# Side-chain swaps in a nanobody against a stress responsive alpha-beta barrel domain protein

The target, a stress responsive alpha-beta barrel domain protein from Candidatus Roizmanbacteria: MARWRSGNADVCKTSTAGVRFPHAPPSMIVHLALYKWKKTANKEEVNRIVKKIKLLKNRIEGIKDIKAGENFSKYNLGYSHAFVVFAEDKKSLEKYKNNKTHKEIAIKIERIEEESLGFDFED

The starting nanobody, numbered sequentially along the chain: QVQLVESGGGVVQTGDSLMLSCTVSGHIDDIKALGWFRQTPRKQREFVAAILVLSGRTIYGNSVKGRFTVSRDNAKNMVYLRMNSLKPEDTAVYFCAVNQGSPSRARSPEAYDYWGQGTQVTVSS

Co-folded model of the target and the binder:
């Protein structure tokens, strides 16, 4: 009884262990973008892009947060910046991607990026 | 899933013009670049032209610059390649392709996720 409800068993102590919630909606969409800039990219322009992107969290319904920063990892393959967007659902992420201000920033990024990597997942 | 269908290939003479079309359908929301490539037997695919979806900027391979023009009709989900002043060296199978990753790599065939079947262009002397 206790093993199945509270111990190492899958029922009680680890109340979600061994219990599936097959229809539970995802709690959040995480949109990750990593950037490697051209050697000729202007540092002040990159800093302005970071600032402007972060402010979008206050302007787009369904965006819970935006984090962005410079990479301090030793092993980075030249990727110096990351942007992380936390959205309520996929529809909210699409609103972010289609936002006029975001598109204007994305065009600036397009001209100065050397490489980029996108990674989207549900949490 | 993105589907690409090329059309407009054929046999023409040196100096002629030809326009290729590519219909793009399916999940098109994340397309970053639409490209044209060509291939002759026993050779690697050669970059011809691309259009970057967000900015509308066009880029061209050195061998076709000034002779070829890539364009897009967003309403019809079509991409076009106008080929002027054709030479026998332009004889190839032409492919349209979709890049959903990084537009900075639009010249690299490895950066393209979906490809059409190709259309043959033959330029006779």
């Amino acid at each position: 009884m206790a093993r199945w409800r509270s111990g190492n068993a899958d029922v009680c102590k680890t109340s979600t262990a061994g219990v599936r919630f097959p229809h539970a909606p995802p709690s959040m969409i995480v949109h990750l973008a990593l950037y490697k800039w051209k050697k000729t990219a202007n540092k002040e322009e990159v800093n302005r892009i970071v600032k402007k992107i972060k402010l979008l969290k206050n302007r787009i319904e369904g965006i819970k947060d935006i984090k962005a920063g410079e990479n301090f990892s030793k092993y980075n393959l030249g990727y110096s910046h990351a942007f992380v967007v936390f959205a309520e659902d996929k529809k909210s992420l699409e609103k972010y991607k289609n936002n006029k201000t975001h598109k204007e920033i994305a065009i600036k990024i397009e001209r100065i990026e050397e490489e980029s990597l996108g990674f989207d997942f549900e949490d | 899933q993105v589907q690409l269908v090329e059309s407009g290939g054929g046999v023409v003479q040196t100096g002629d013009s030809l326009m290729l079309s590519c219909t793009v359908s399916g999940h098109i929301d994340d397309i970053k670049a639409l490209g044209w490539f060509r291939q002759t037997p026993r050779k690697q695919r050669e970059f011809v032209a691309a259009i970057l979806v967000l900015s509308g900027r066009t880029i061209y391979g050195n061998s076709v610059k000034g002779r070829f023009t890539v364009s897009r009709d967003n309403a019809k989900n079509m991409v076009y390649l106008r080929m002027n002043s054709l030479k026998p060296e332009d004889t190839a199978v032409y492919f349209c392709a979709v890049n959903q990753g990084s537009p900075s790599r639009a010249r690299s065939p490895e950066a393209y996720d979906y490809w059409g079947q190709g259309t043959q262009v033959t330029v006779s002397s």

All structures and binding outcomes here are computed predictions, not measurements.

## 1. Position 106

The first design puts proline in place of Ala106, a binder CDR3 residue with no steady target contact. The calculation strongly disfavors it, and no reliable pose emerges. Contacts don't explain this, though proline may restrict the loop in a way this parent cannot accommodate. The starting sequence remains the parent.

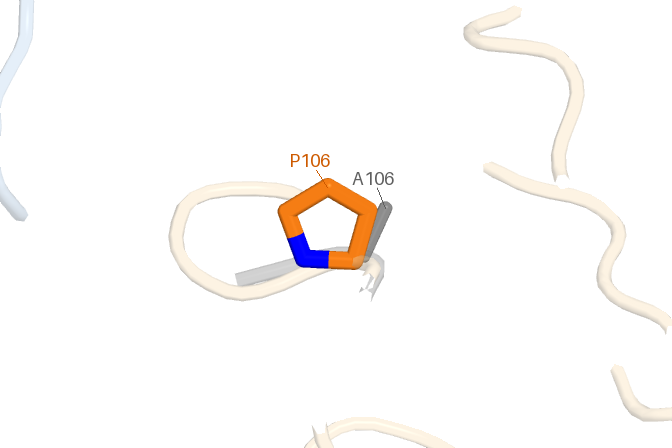
Proline in place of binder Ala106, laid onto the parent's pose, with the old side chain gray, the new one orange, and no target residue (blue in later views) near enough to draw. These views use one predicted model apiece and draw its polar contacts as dashes; some don't hold up in repeat predictions, and the text doesn't count them.

## 2. Position 104

Next comes glycine in place of Ser104, which lies against target Glu114 and hydrogen bonds to its backbone. This design outperforms in silico and becomes the parent. Gly104 only grazes target Glu113 and Glu114, but binder Ser102 now rests on target Glu115 and hydrogen bonds to the backbone of Ser116. Glycine's flexibility probably lets CDR3 settle along this strand, even though binder Arg57 ends up near the like-charged target Lys38.

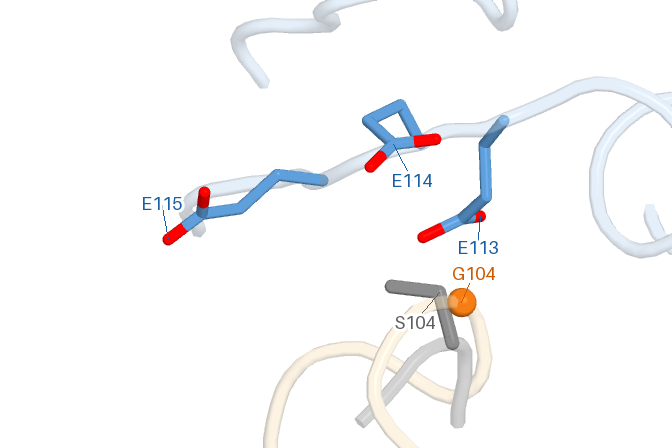
Glycine in place of binder Ser104, with target Glu113, Glu114 and Glu115.

## 3. Position 54

Valine goes in place of Leu54, a CDR2 residue resting on Ala106 and Ile107 of the target helix. The design underperforms in silico, so leucine stays. Valine keeps those contacts and adds Glu110, to which the backbones of binder residues 54 and 55 now hydrogen bond. The extra contacts don't account for the drop; perhaps leucine's longer reach covers the hydrophobic patch better.

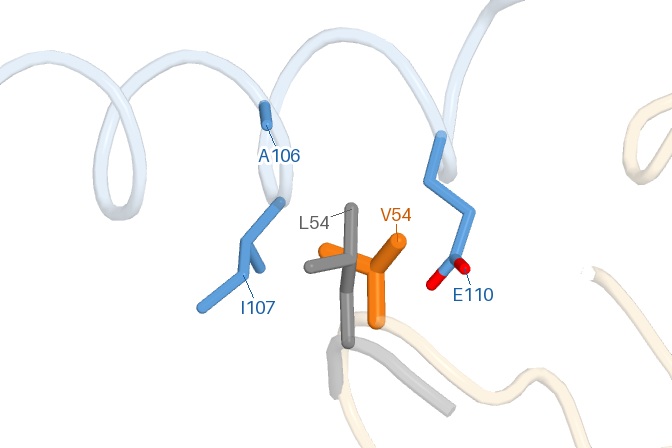
Valine in place of binder Leu54, with target Ala106, Ile107 and Glu110.

## 4. Position 55

This design has leucine in place of Ser55, the CDR2 residue that hydrogen bonds to target Glu110. It is heavily disfavored by the calculation and dropped. The binder finds no dependable placement, plausibly because leucine adds bulk while removing a hydroxyl that suits the carboxylate.

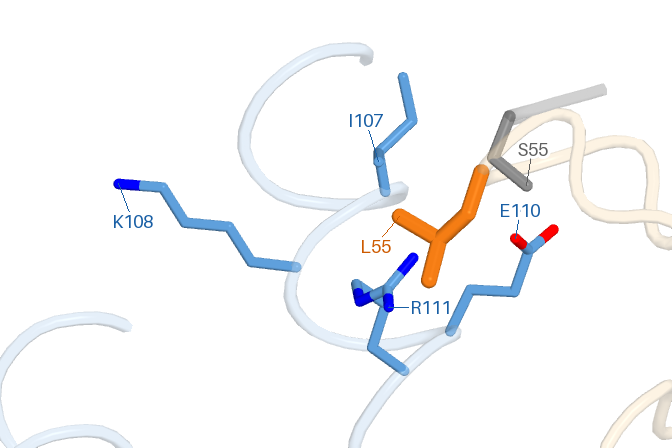
Leucine in place of binder Ser55, laid onto the parent's pose, with target Ile107, Lys108, Glu110 and Arg111.

## 5. Position 55

Here histidine stands in place of Ser55, the same hydrogen bond partner of target Glu110. It too underperforms badly in silico, without a convincing pose, and serine stays. Histidine can donate a hydrogen bond, so size or geometry seems to matter as well as polarity.

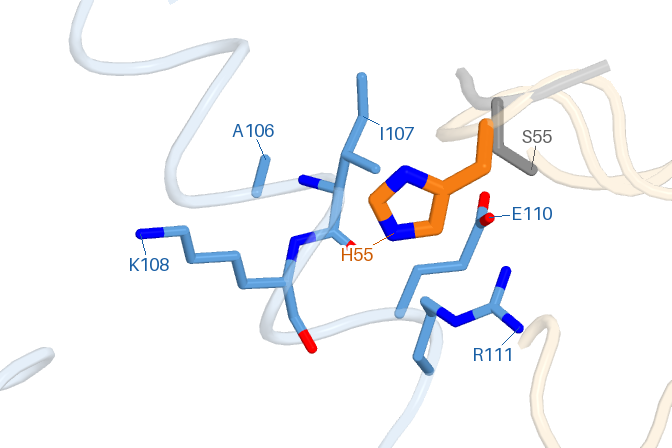
Histidine in place of binder Ser55, laid onto the parent's pose, with target Ala106, Ile107, Lys108, Glu110 and Arg111.

## 6. Position 105

The swap is serine in place of Arg105, which lies along target Glu115 and forms a salt bridge with it. The calculation puts this far below the parent, which stands. No trustworthy pose remains. Serine has neither arginine's reach nor its charge, so CDR3 probably loses an anchor.

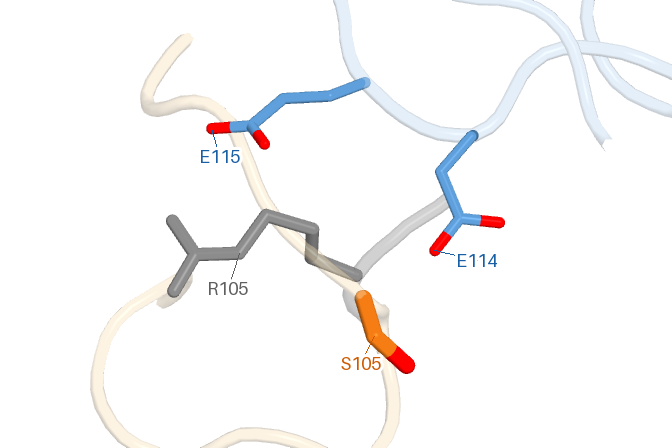
Serine in place of binder Arg105, laid onto the parent's pose, with target Glu114 and Glu115.

## 7. Position 52

Isoleucine goes in place of Leu52, a CDR2 residue leaning on target Glu110. Modest as the swap looks, the design is strongly disfavored by the calculation and set aside. Its pose is uncertain. Isoleucine branches right beside the backbone, which may crowd the loop or spoil the fit against the glutamate.

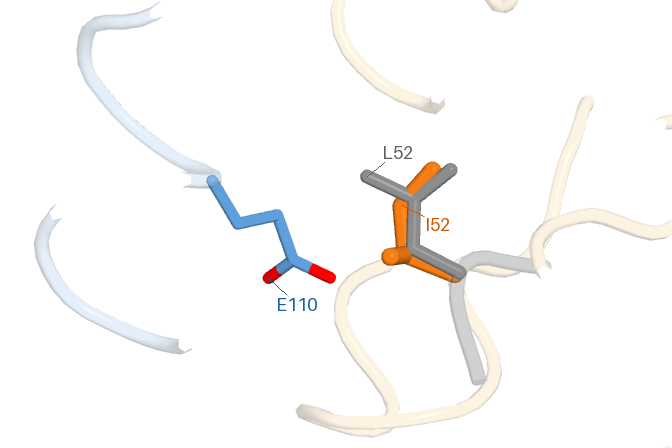
Isoleucine in place of binder Leu52, with target Glu110.

## 8. Position 104

Now histidine appears in place of Gly104, which only brushes target Glu113 and Glu114. In silico it underperforms by a wide margin, so glycine stays. With no reliable pose to inspect, the cause is unclear, though the ring may disturb how this parent's CDR3 meets the strand.

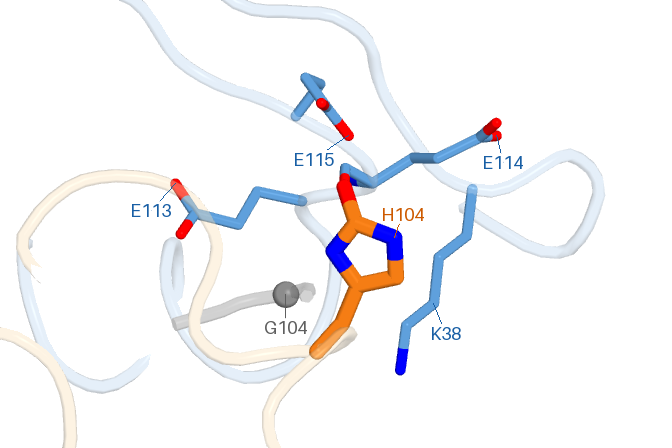
Histidine in place of binder Gly104, with target Lys38, Glu113, Glu114 and Glu115.

## 9. Position 52

This design carries lysine in place of Leu52, the residue resting on target Glu110. The calculation favors it, making it the new parent. Lysine still lies against Glu110 and adds a salt bridge to target Glu113. The pose shifts: binder Ser55 gains packing and a backbone hydrogen bond with Glu110, and binder Arg57 bonds to that glutamate's backbone, while Ser102 lets go of target Glu113, Glu115 and Ser116. An unbranched chain with a positive tip likely suits this acidic patch.

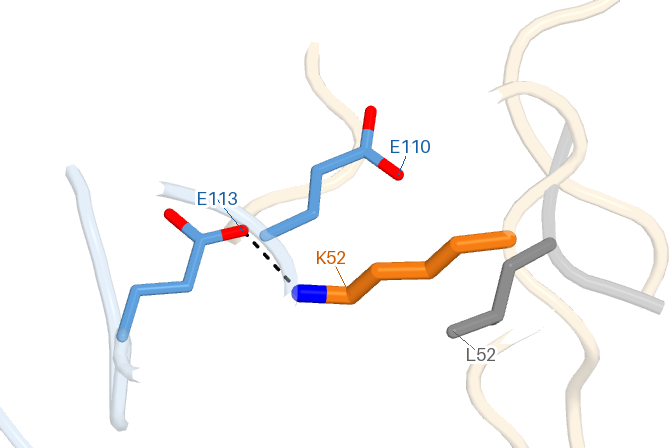
Lysine in place of binder Leu52, with target Glu110 and Glu113.

## 10. Position 103

Isoleucine is tried in place of Pro103, a CDR3 residue sitting against target Glu110. The design underperforms sharply in silico and is not kept. The pose moves, leaving isoleucine only glancing off target Ser116 and Leu117. Binder Ser102 pairs backbones with target Gly118, and binder Arg105 trades packing on Ser116 for Glu115. Proline's rigidity may help hold the loop in register.

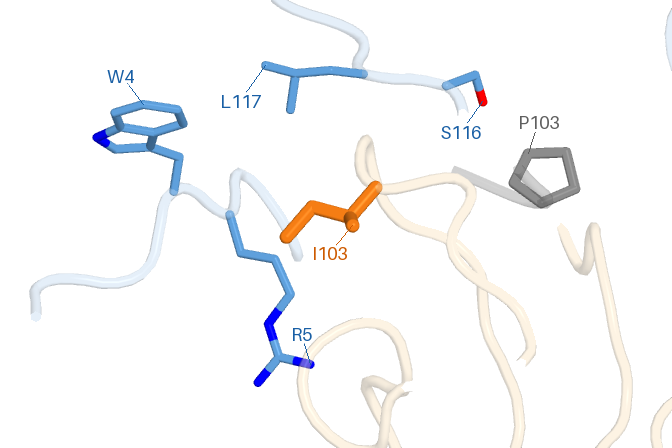
Isoleucine in place of binder Pro103, with the old binder laid onto the new pose, and target Trp4, Arg5, Ser116 and Leu117.

## 11. Position 55

Next is lysine in place of Ser55, which now nestles against target Ile107 and Glu110 and bonds to Glu110 through both side chain and backbone. The calculation strongly disfavors the swap, and the parent stands. No credible pose forms despite the complementary charge. Like leucine and histidine, lysine is probably too large for this spot.

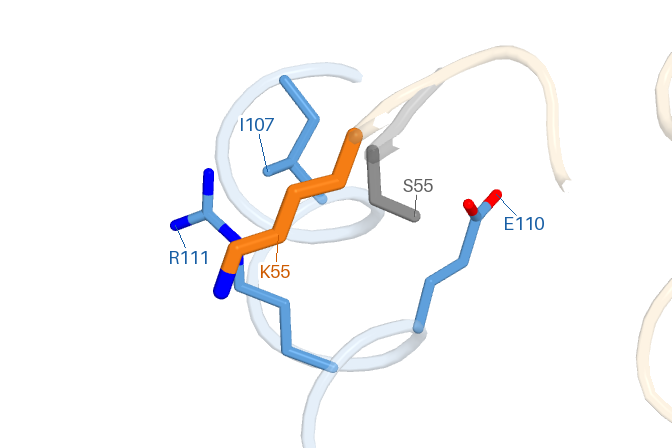
Lysine in place of binder Ser55, laid onto the parent's pose, with target Ile107, Glu110 and Arg111.

## 12. Positions 57 and 106

Two binder swaps come together: valine in place of Arg57 and proline in place of Ala106. Arg57, in CDR2, hydrogen bonds to the backbones of target Glu110 and Glu113, lies on Arg111 and sits near Lys38. Binder Ala106 has no steady contact.

The pair outperforms in silico, and both carry forward. Val57 rests on target Glu110 and Arg111, Pro106 makes no lasting contact, and binder Arg105 stops packing against target Ser116. Removing a positive charge near Lys38 and Arg111 may relieve repulsion, but neither swap is tested alone on this parent, so neither can take the credit. Proline's different fate in design 1 suggests that context matters.

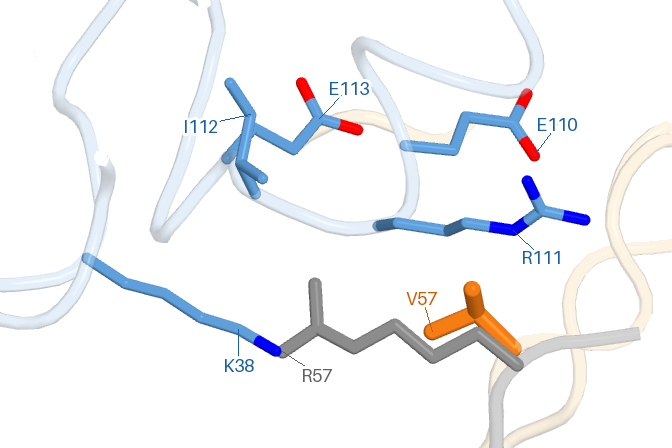
Valine in place of binder Arg57, with target Lys38, Glu110, Arg111, Ile112 and Glu113.

## 13. Position 104

This design puts asparagine in place of Gly104, whose backbone now hydrogen bonds to the backbone of target Ser116. It is disfavored by the calculation, and by a lot, so glycine remains. Asparagine touches and hydrogen bonds to Ser116, but the backbone pairing disappears, as does binder Ser55's backbone bond to target Glu110. A side-chain bond seems a poor substitute for main-chain pairing.

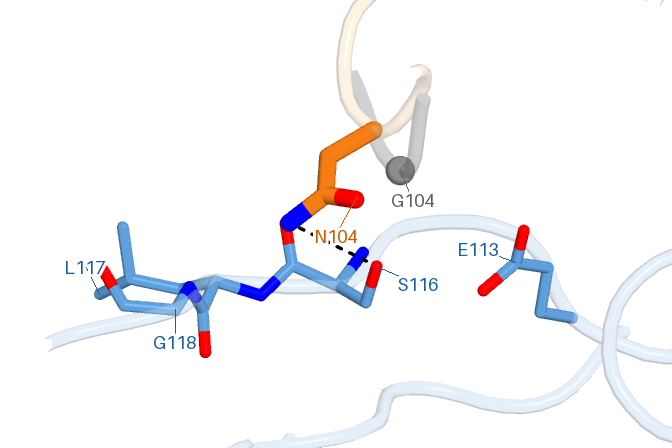
Asparagine in place of binder Gly104, with target Glu113, Ser116, Leu117 and Gly118.

## 14. Position 105

Leucine goes in place of Arg105, the salt bridge partner of target Glu115. The design greatly underperforms in silico and is discarded. In a shifted pose, leucine hardly reaches target Glu113 and Ser116. Binder Gly104 still bonds to Ser116 but no longer backbone to backbone, binder Leu54 leaves target Ala106, and binder Asp30 approaches the like-charged target Glu94. Together with the serine result, this suggests that the salt bridge positions the whole interface.

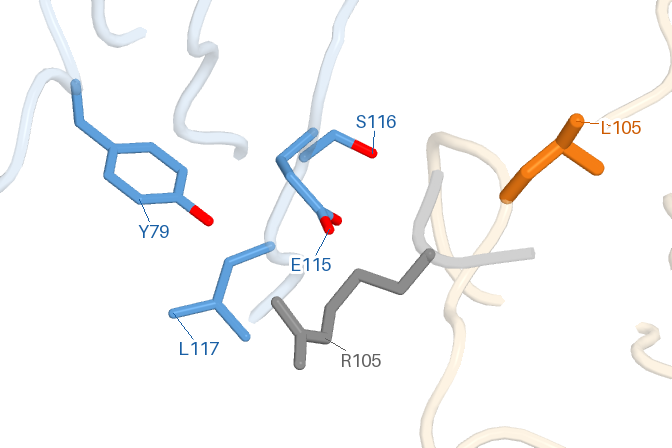
Leucine in place of binder Arg105, with target Tyr79, Glu115, Ser116 and Leu117.

## 15. Position 104

Here tyrosine stands in place of Gly104, the backbone partner of target Ser116. The calculation finds it about level with the parent, which is retained. Tyrosine preserves the backbone pairing and lies on target Glu113 and Glu115. Binder Lys32 gains salt bridges to target Glu110 and Glu113, and binder Lys52 bonds to Glu110's backbone, all for no net predicted gain. Bulk is therefore tolerable in this parent, apparently provided the backbone pairing survives.

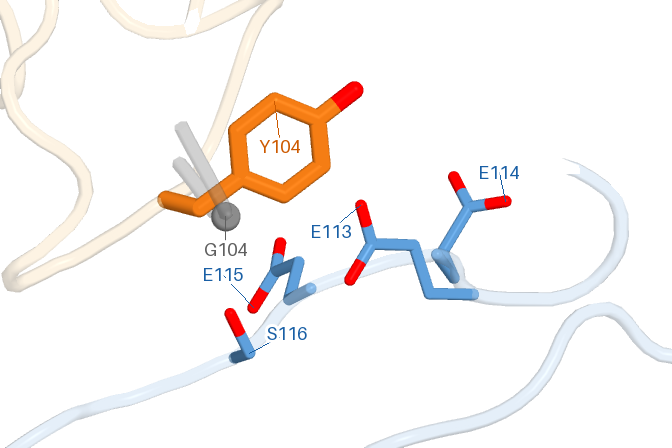
Tyrosine in place of binder Gly104, with target Glu113, Glu114, Glu115 and Ser116.

## What the predictions favor

The best is design 12, which carries Lys52, Val57, Gly104 and Pro106. It far outperforms the starting nanobody in silico, with a confidently predicted interface.

Its sequence: QVQLVESGGGVVQTGDSLMLSCTVSGHIDDIKALGWFRQTPRKQREFVAAIKVLSGVTIYGNSVKGRFTVSRDNAKNMVYLRMNSLKPEDTAVYFCAVNQGSPGRPRSPEAYDYWGQGTQVTVSS

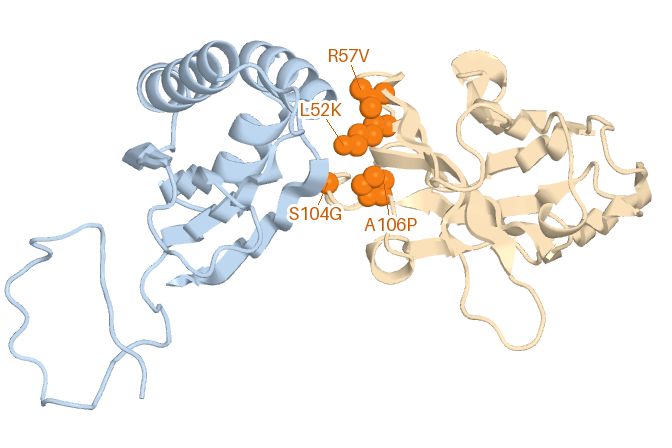
The final complex, with the target pale blue, the binder pale orange, and side chains that differ from the start as orange spheres.

On the target helix, the predictions favor a binder with leucine at 54 covering target Ala106 and Ile107, and a small hydrogen bonding serine at 55 beside Glu110. Position 52 does best with a long positive side chain that crosses Glu110 to reach Glu113. Valine at 57 fits against Glu110 and Arg111, though its support comes only alongside binder Pro106.

Along the target strand, they favor arginine at binder position 105 for Glu115, proline at 103, and a residue at 104 that keeps its backbone paired with Ser116, as glycine and tyrosine do.

The calculation argues against larger side chains at 55, isoleucine at 52 or 103, valine at 54, uncharged replacements at 105, and asparagine or histidine at 104 in the parents tested. Extra contacts alone do not guarantee better predicted binding.